Mutating a minibinder against a CdiI immunity protein

The target was a bacterial CdiI immunity protein domain-containing protein.

Target sequence: MINSFESNFPQMYQFLGAWFSDLDYEDLTYKEVVKNYKKAAKSQEIDLLKLEFKEILTKKTIDYKYISHLSNIYFEDETDLLKWLNEIFVYLEKE

Starting binder sequence: PPVDLSLEEFKELKEYYLEQLRQLKREAKKAKREGRKVDRERVEEVYDAVDEIIEAVDELLPRADPEEQSDVQLLYYRFKRIGVEIQNILDEN

Predicted complex (target, then binder):
């Protein structure tokens, strides 16, 4: 499963693991984190991440405990995770 | 430049530069409250050091053991994140 997620969703793996896992939440909002990601990422990386977001949100099968571990964000259940992913996707598309 | 660091040594540098970033943010906030300019030379010095580390990690990636490549790639992006946040201090002050 862990290797399968990184292999199937390499951009999401890097996005969650690198941009959220060491985050000082008192300093930045999630919207601001996405804005900073867009400043650092190449256009192609952003496009691929958006495609992976769409696939994940469509498939519905997500291991929320794995994602909590990868991102260092507490998710109570799959519904909580999906709600958060939709919010981040809105920030990704707006910015 | 000590670009031949181990993965664990790069992880230690990440923690060090995260702390440096927090210090730069606190100092920028203090300077704004006191009506002073940020020490741009110091901020730029830290940015340049982080940029050198990004280059070193990028050069390590193709040579890293297969079992370490995922961690090296995450580390690369974590330093890129730190660099962006330092640049934001320069842009906002």
């Amino acid at each position: 499963m862990i290797n399968s997620f990184e292999s199937n969703f390499p951009q999401m793996y890097q996005f969650l693991g690198a941009w959220f896992s060491d985050l000082d939440y008192e300093d930045l909002t999630y919207k601001e984190v996405v804005k900073n990601y867009k400043k650092a990422a190449k256009s192609q990386e952003i496009d691929l991440l958006k495609l992976e977001f769409k696939e994940i949100l469509t498939k519905k099968t997500i291991d929320y405990k794995y994602i909590s571990h990868l991102s260092n964000i507490y998710f109570e259940d799959e519904t909580d995770l999906l709600k958060w992913l939709n919010e981040i996707f809105v920030y990704l598309e707006k910015e | 430049p000590p670009v031949d660091l181990s993965l664990e040594e790069f992880k230690e540098l990440k923690e060090y530069y995260l702390e440096q970033l927090r210090q730069l943010k606190r100092e920028a906030k203090k300077a704004k409250r006191e009506g002073r300019k940020v020490d741009r030379e110091r901020v730029e010095e830290v940015y340049d050091a982080v940029d050198e580390i990004i280059e070193a990690v990028d050069e390590l990636l193709p040579r890293a053991d297969p079992e370490e490549q995922s961690d090296v790639q995450l580390l690369y992006y974590r330093f890129k994140r730190i660099g962006v946040e330092i640049q934001n201090i320069l842009d906002e002050n």

Every structure and outcome here came from computation, not from measurements of binding.

The first variant changed the binder's serine 70 to alanine, glutamine 73 to valine and arginine 78 to lysine. Ser70 had hydrogen bonded to target Glu6 and Tyr13, Gln73 to target Gln14, and Arg78 to the target's Gly17 backbone. Predicted binding hardly moved, so the starting design remained the baseline, the best design so far. Those bonds disappeared, but retained packing and a salt bridge from Lys78 to target Asp22 may have sufficed.

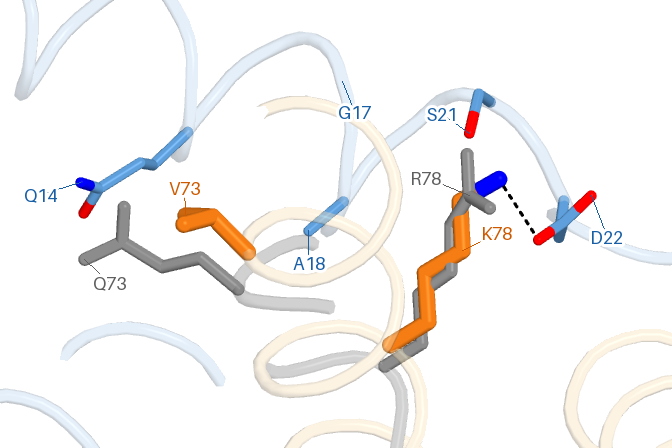
Arginine 78 to lysine and glutamine 73 to valine near target Gln14 and Asp22, with old side chains gray, new ones orange and target residues blue. Dashes in these pictures mark polar contacts in a single prediction; the discussion ignores those that don't recur across predictions.

Next, glutamine 73 to valine was tried alone, at the contact with target Gln14. It was predicted to leave binding about the same. Valine still lay against Gln14, suggesting that the side-chain hydrogen bond was dispensable.

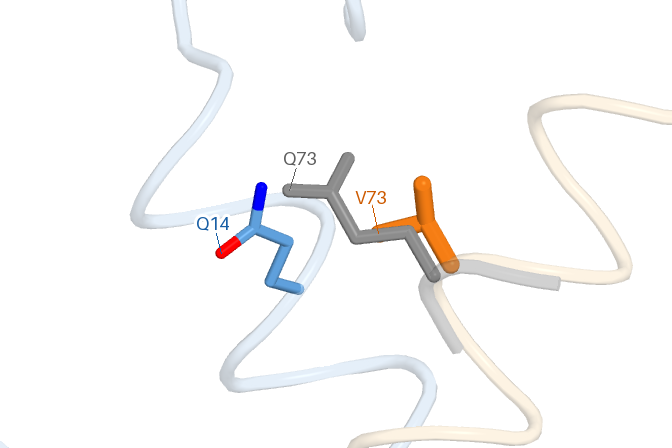
Glutamine 73 to valine beside target Gln14.

In the binder's first helix, leucine 18 to isoleucine altered a residue that only grazed target Asp22. The prediction was essentially unchanged. Isoleucine made similarly faint contact, so its different branching probably mattered little.

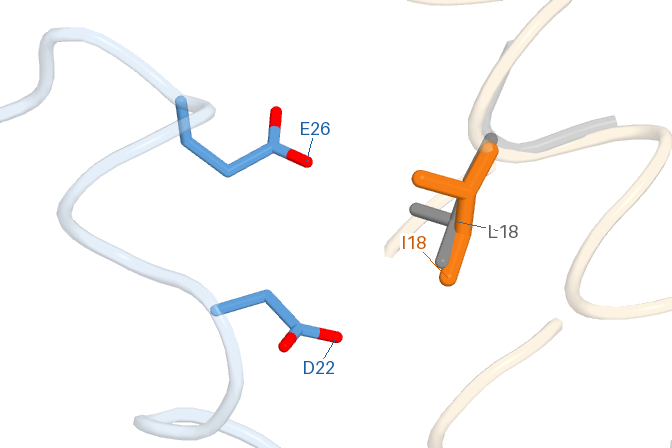
Leucine 18 to isoleucine near target Asp22 and Glu26.

In the third helix, valine 84 to glutamine, glutamate 85 to arginine and asparagine 88 to glutamine came together. Val84 had rested against target Asn36, Lys39 and Ala40, Asn88 had hydrogen bonded to the first two, and Glu85 had sat near target Asp27. The variant was predicted to impair binding severely. No reliable model of the complex emerged, leaving the responsible mutation unknown.

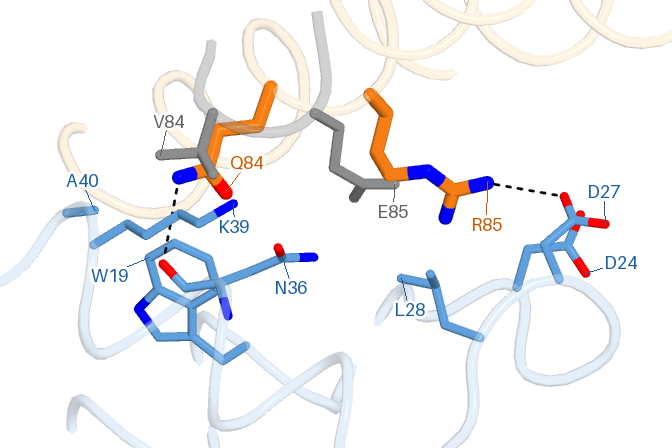
Valine 84 to glutamine and glutamate 85 to arginine near target Asp27, Asn36, Lys39 and Ala40.

Another variant combined leucine 74 to methionine, arginine 81 to glutamine and glutamate 85 to threonine. Leu74 had covered target Tyr13, Gln14, Gly17 and Ala18, while Arg81 had touched target Trp19 and bonded to the backbone of Ala18 and Asp22. Predicted binding was impaired. Met74 kept the packing, but Gln81 bonded to target Trp19 and Glu26 instead, Thr85 made little contact, and binder Val84 left target Ala40. The binder may have settled less favorably.

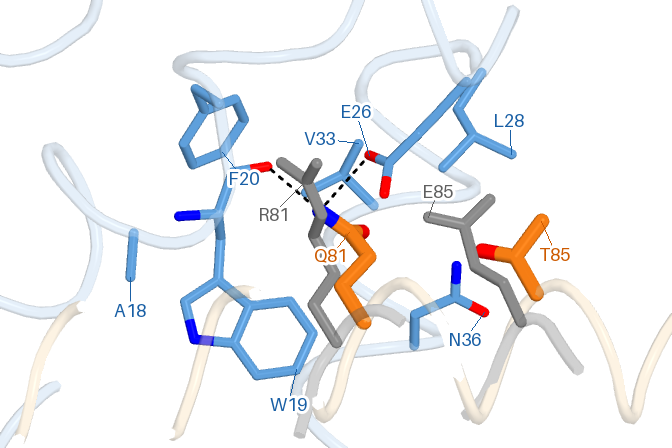
Arginine 81 to glutamine and glutamate 85 to threonine near target Trp19, Glu26 and Leu28.

Leucine 74 to proline, lysine 80 to tryptophan and glutamate 85 to asparagine replaced residues facing target Gly17, Ala40 and Asp27, respectively. This set was predicted to impair binding greatly, and the binder could not be placed with confidence. Proline lacks the backbone hydrogen a helix relies on, making it a plausible, though untested, culprit.

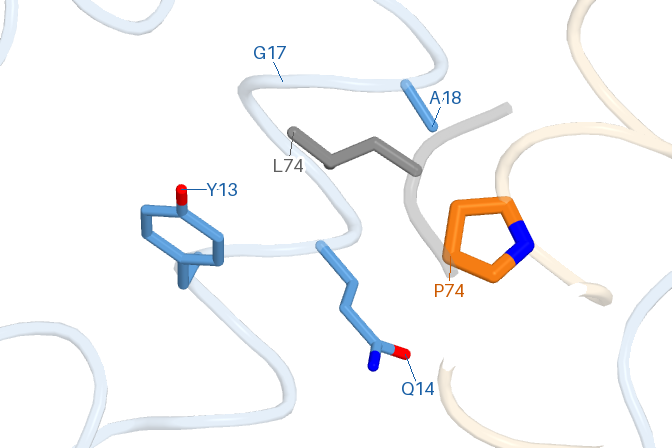
Leucine 74 to proline beside target Tyr13, Gln14, Gly17 and Ala18.

Glutamate 85 to methionine removed a negative charge near the target's likewise negative Asp27. The mutation was predicted to impair binding. Methionine packed against target Glu26 and Leu28, but binder Leu74 lost target Ala18, and binder Arg81 traded its bond to the target's Asp22 backbone for a salt bridge. These shifts may have outweighed any relief of repulsion.

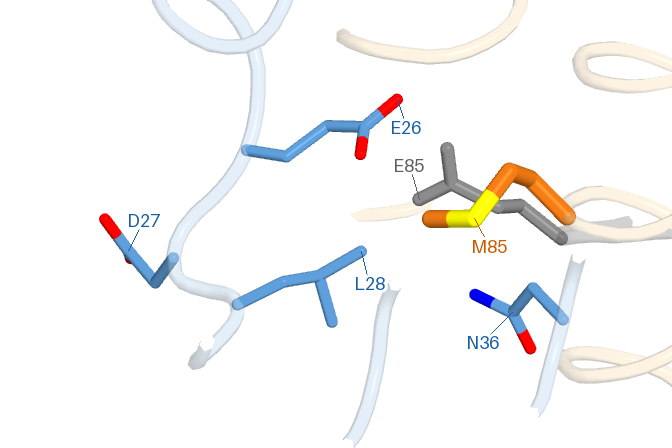
Glutamate 85 to methionine near target Glu26, Asp27 and Leu28.

Then came lysine 25 to tyrosine, arginine 81 to valine and valine 84 to tyrosine. Lys25 had formed a salt bridge with target Asp27, Arg81 had bonded to the target's backbone, and Val84 had touched target Asn36, Lys39 and Ala40. Predicted binding fell sharply. The salt bridge and backbone bonds vanished, and Tyr84 leaned on target Trp19 and Ala40. Lost polar contacts and added bulk could both have contributed.

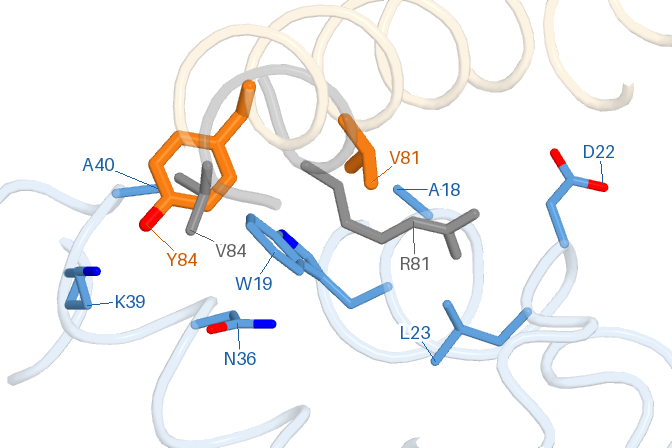
Arginine 81 to valine and valine 84 to tyrosine near target Ala18, Trp19 and Ala40.

Asparagine 88 to glutamate changed the residue that hydrogen bonded to target Asn36 and Lys39. On its own, it was predicted to impair binding severely. Glutamate formed a salt bridge with Lys39 but lost Asn36, and two hydrogen bonds elsewhere also broke. An amide can both donate and accept hydrogen bonds, which probably suited this pair better than a longer side chain that only accepts.

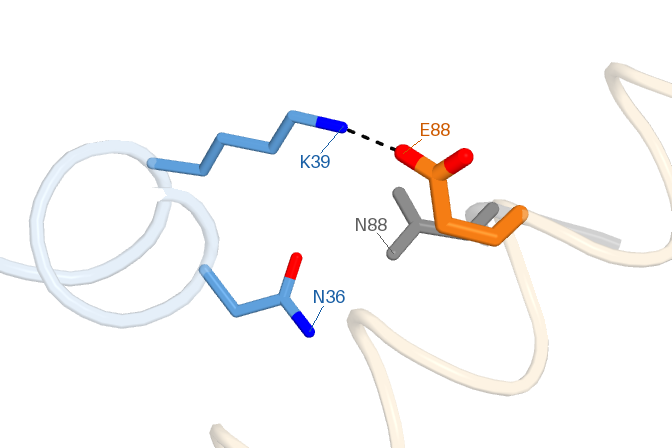
Asparagine 88 to glutamate beside target Asn36 and Lys39.

The next variant carried leucine 74 to serine, arginine 78 to serine and glutamate 85 to asparagine. Leu74 and Arg78 had covered target Gly17 and Ala18, with Arg78 also reaching Asp22, while Glu85 lay near target Asp27. Together the mutations were predicted to impair binding. Ser74 bonded to target Gln14 and Asn85 to target Glu26, apparently too little to repay the lost packing and salt bridge.

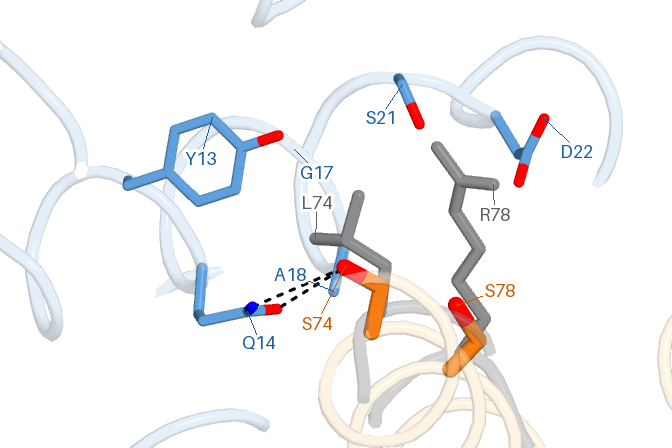
Leucine 74 to serine and arginine 78 to serine near target Gln14, Ala18 and Asp22.

Leucine 18 to valine, lysine 25 to arginine and arginine 78 to asparagine altered a faint contact with target Asp22 and salt bridges to target Asp27 and Asp22. Predicted binding held roughly steady. Both bridges were lost, but Asn78 still touched target Ala18, and binder Arg81 formed its own bridge to Asp22, perhaps compensating.

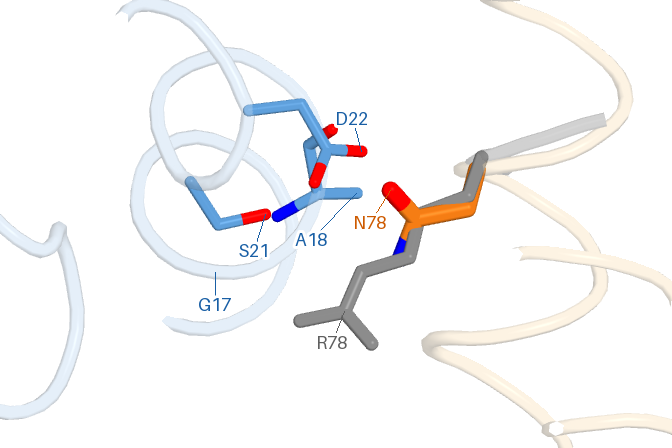
Arginine 78 to asparagine near target Ala18 and Asp22.

Serine 70 to arginine was joined by lysine 80 to isoleucine and glutamate 85 to aspartate. Ser70 had bonded to target Glu6 and Tyr13, Lys80 had touched target Ala40, and Glu85 had neighbored target Asp27. The combination was predicted to impair binding. Arg70 gained a salt bridge to Glu6 and Asp85 a bond to target Asn36, but binder residues 80 and 84 both loosened from Ala40, which may have cost more.

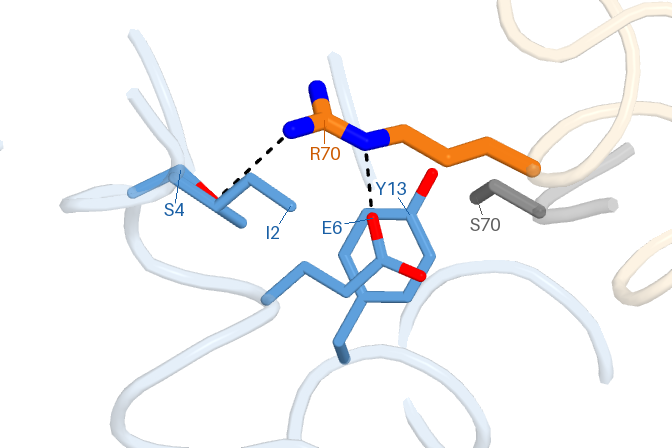
Serine 70 to arginine beside target Glu6 and Tyr13.

Arginine 78 to lysine was then tried alone, at the contact with target Gly17, Ala18 and Asp22. It was predicted to improve binding and became the baseline. Lysine kept the Ala18 packing and Asp22 salt bridge while giving up the Gly17 backbone bond. The contacts did not explain the gain, or why none appeared when the first variant included this mutation.

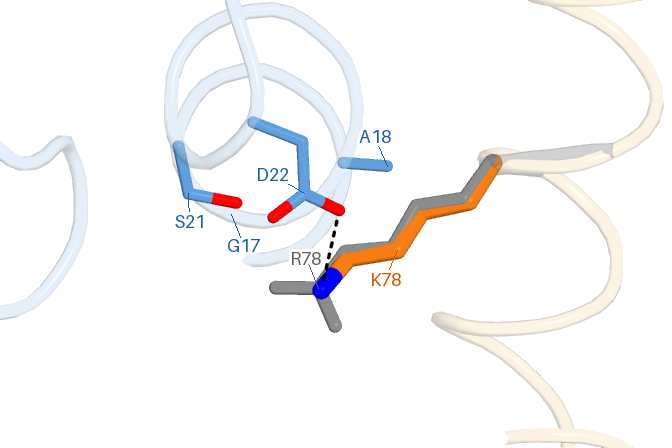
Arginine 78 to lysine near target Gly17, Ala18 and Asp22.

On that baseline came lysine 25 to asparagine, tyrosine 77 to leucine and lysine 78 to threonine. Lys25 had by now only brushed target Asp27, Tyr77 had contacted target Gln14 and Glu45, and Lys78 had paired with target Asp22. Little change in binding was predicted, and the baseline stayed. Leu77 packed against target Gln14 and Ala18, possibly offsetting the lost polar contacts.

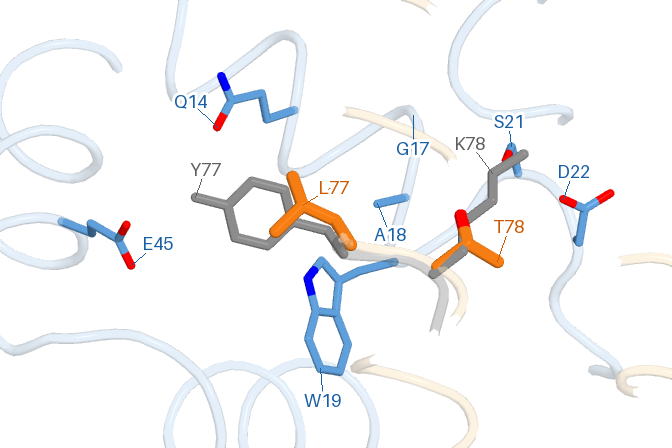
Tyrosine 77 to leucine and lysine 78 to threonine near target Gln14, Ala18, Asp22 and Glu45.

Lysine 29 to arginine, lysine 78 to alanine and valine 84 to tyrosine followed. The lysines had formed salt bridges with target Asp27 and Asp22, and Val84 had nestled against target Asn36, Lys39 and Ala40. Binding was predicted to be badly impaired, with no dependable bound arrangement. Both variants containing Tyr84 fared very poorly, hinting that the ring was too large, though neither isolated it.

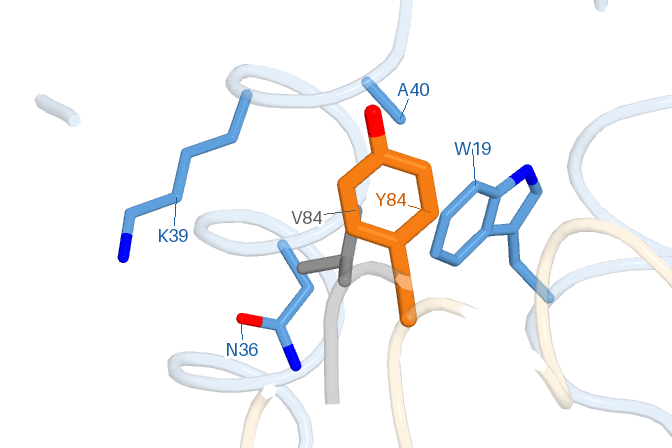
Valine 84 to tyrosine near target Trp19, Asn36, Lys39 and Ala40.

Glutamate 85 to lysine reversed the charge of a residue that, in this baseline, only skimmed target Leu28 and Asn36. The reversal was predicted to impair binding drastically. The modelled complex was too uncertain to show why, but the acidic target loop nearby evidently did not guarantee that a positive charge would help.

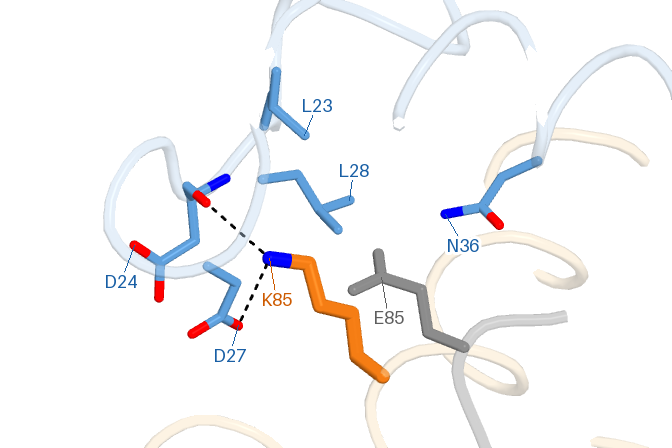
Glutamate 85 to lysine near target Asp27, Leu28 and Asn36.

Lysine 80 to glutamine, arginine 81 to asparagine and glutamate 85 to glutamine swapped three charges for amides. Lys80 and Glu85 had made only light contact, while Arg81 had bonded to the target's Ala18 backbone and lain against Trp19. The variant was predicted to improve binding, and all three mutations joined the baseline. Asn81 preserved both contacts, Gln80 packed against target Ala40, and Gln85 against target Leu28. Neutral side chains may have suited this partly hydrophobic patch, though no single mutation could be credited.

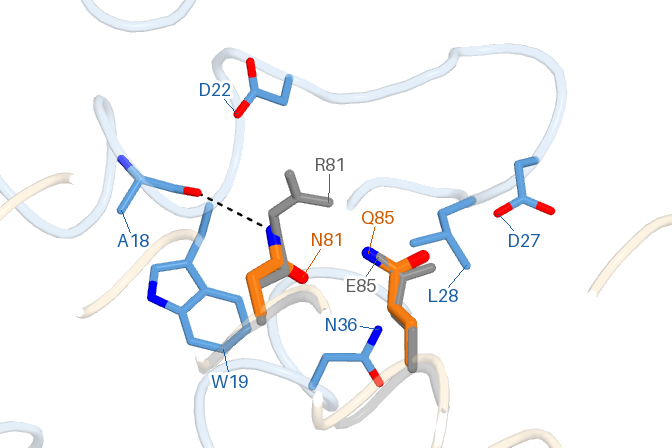
Arginine 81 to asparagine and glutamate 85 to glutamine near target Ala18, Trp19 and Leu28.

Next were serine 70 to alanine, tyrosine 76 to phenylalanine and tyrosine 77 to glycine. Ser70 had bonded to target Glu6 and Tyr13, Tyr76 had lacked a consistent partner, and Tyr77 had contacted target Gln14 and Glu45. Predicted binding improved, and this became the baseline. Ala70 packed against Glu6 and Tyr13, while Phe76 and Gly77 scarcely met the target. Binder Arg22 gained a salt bridge to target Asp24, and binder Gln73 a bond to the target's Pro10 backbone. Less bulk at 77 may have let the helices settle differently, but that mutation was not tried alone.

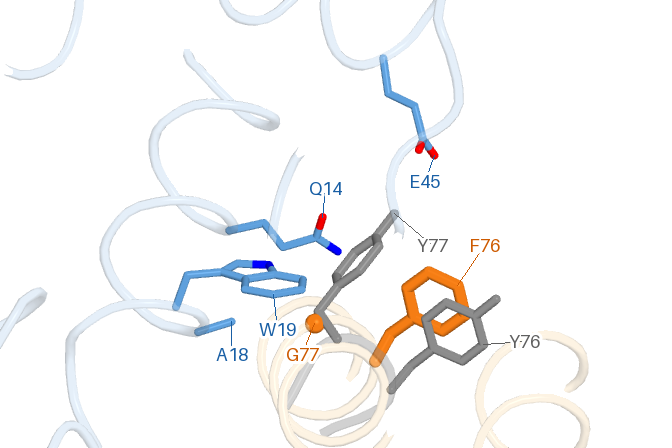
Tyrosine 77 to glycine and tyrosine 76 to phenylalanine near target Gln14, Trp19 and Glu45.

Arginine 22 to lysine, glycine 77 to threonine and valine 84 to threonine altered the bridge to target Asp24, a glancing contact near target Ala18, and the packing around target Ala40. They were predicted to impair binding greatly. Thr77 engaged target Gln14, Ala18 and Trp19, but Lys22 lost Asp24, Thr84 lost Ala40, and binder Gln73 lost its bond to target Pro10. The new contacts seemingly came at the expense of the wider fit.

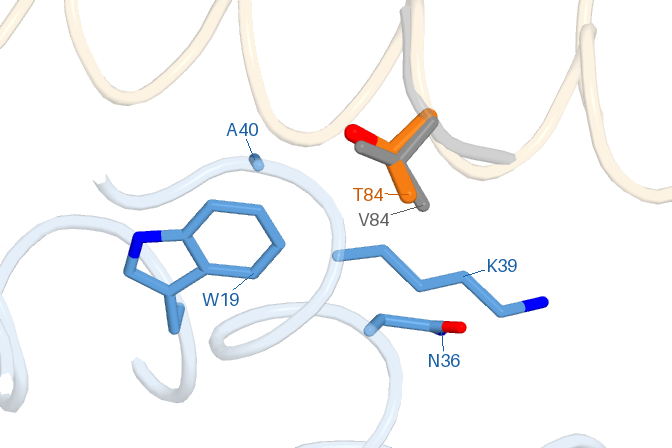
Valine 84 to threonine near target Asn36, Lys39 and Ala40.

The best design overall therefore carried Ala70, Phe76, Gly77, Lys78, Gln80, Asn81 and Gln85. It was predicted to bind far better than the starting design, with a confidently modelled interface.

Final binder sequence: PPVDLSLEEFKELKEYYLEQLRQLKREAKKAKREGRKVDRERVEEVYDAVDEIIEAVDELLPRADPEEQADVQLLFGKFQNIGVQIQNILDEN

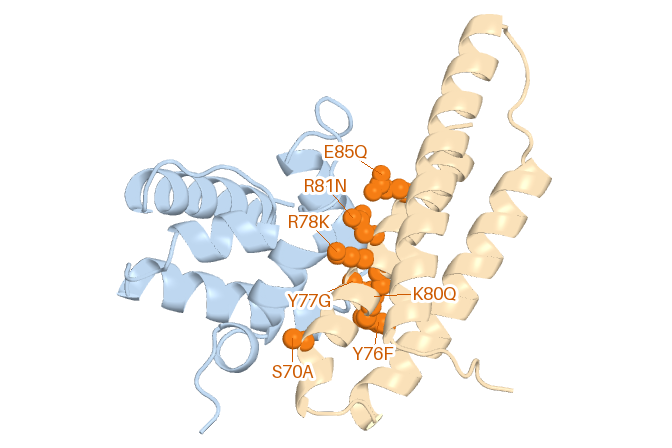
The final complex, with the target pale blue, the binder pale orange and side chains that differ from the start as orange spheres.

The predictions favored an interface carried mainly by the binder's third helix. At one end, Ala70, Gln73 and a hydrophobic Leu74 covered the target around Tyr13, Gln14 and Gly17. In the middle, they favored lysine at 78 facing target Asp22 and, as parts of combined changes, glycine at 77 and neutral amides at 80, 81 and 85 around target Trp19, Leu28 and Ala40. At the other end, they favored a compact valine at 84 and asparagine at 88 against target Asn36 and Lys39. From the first helix, positively charged Lys14, Arg22 and Lys25 met target Asp22, Asp24 and Asp27.

The clearest things to avoid were glutamate at binder position 88 and lysine or methionine at 85, each predicted to impair binding alone. Proline or serine at 74 and replacements for Val84 were also suspect, though tested only in combination. Overall, the predictions favored keeping the fit along the whole helix over adding a salt bridge at either end.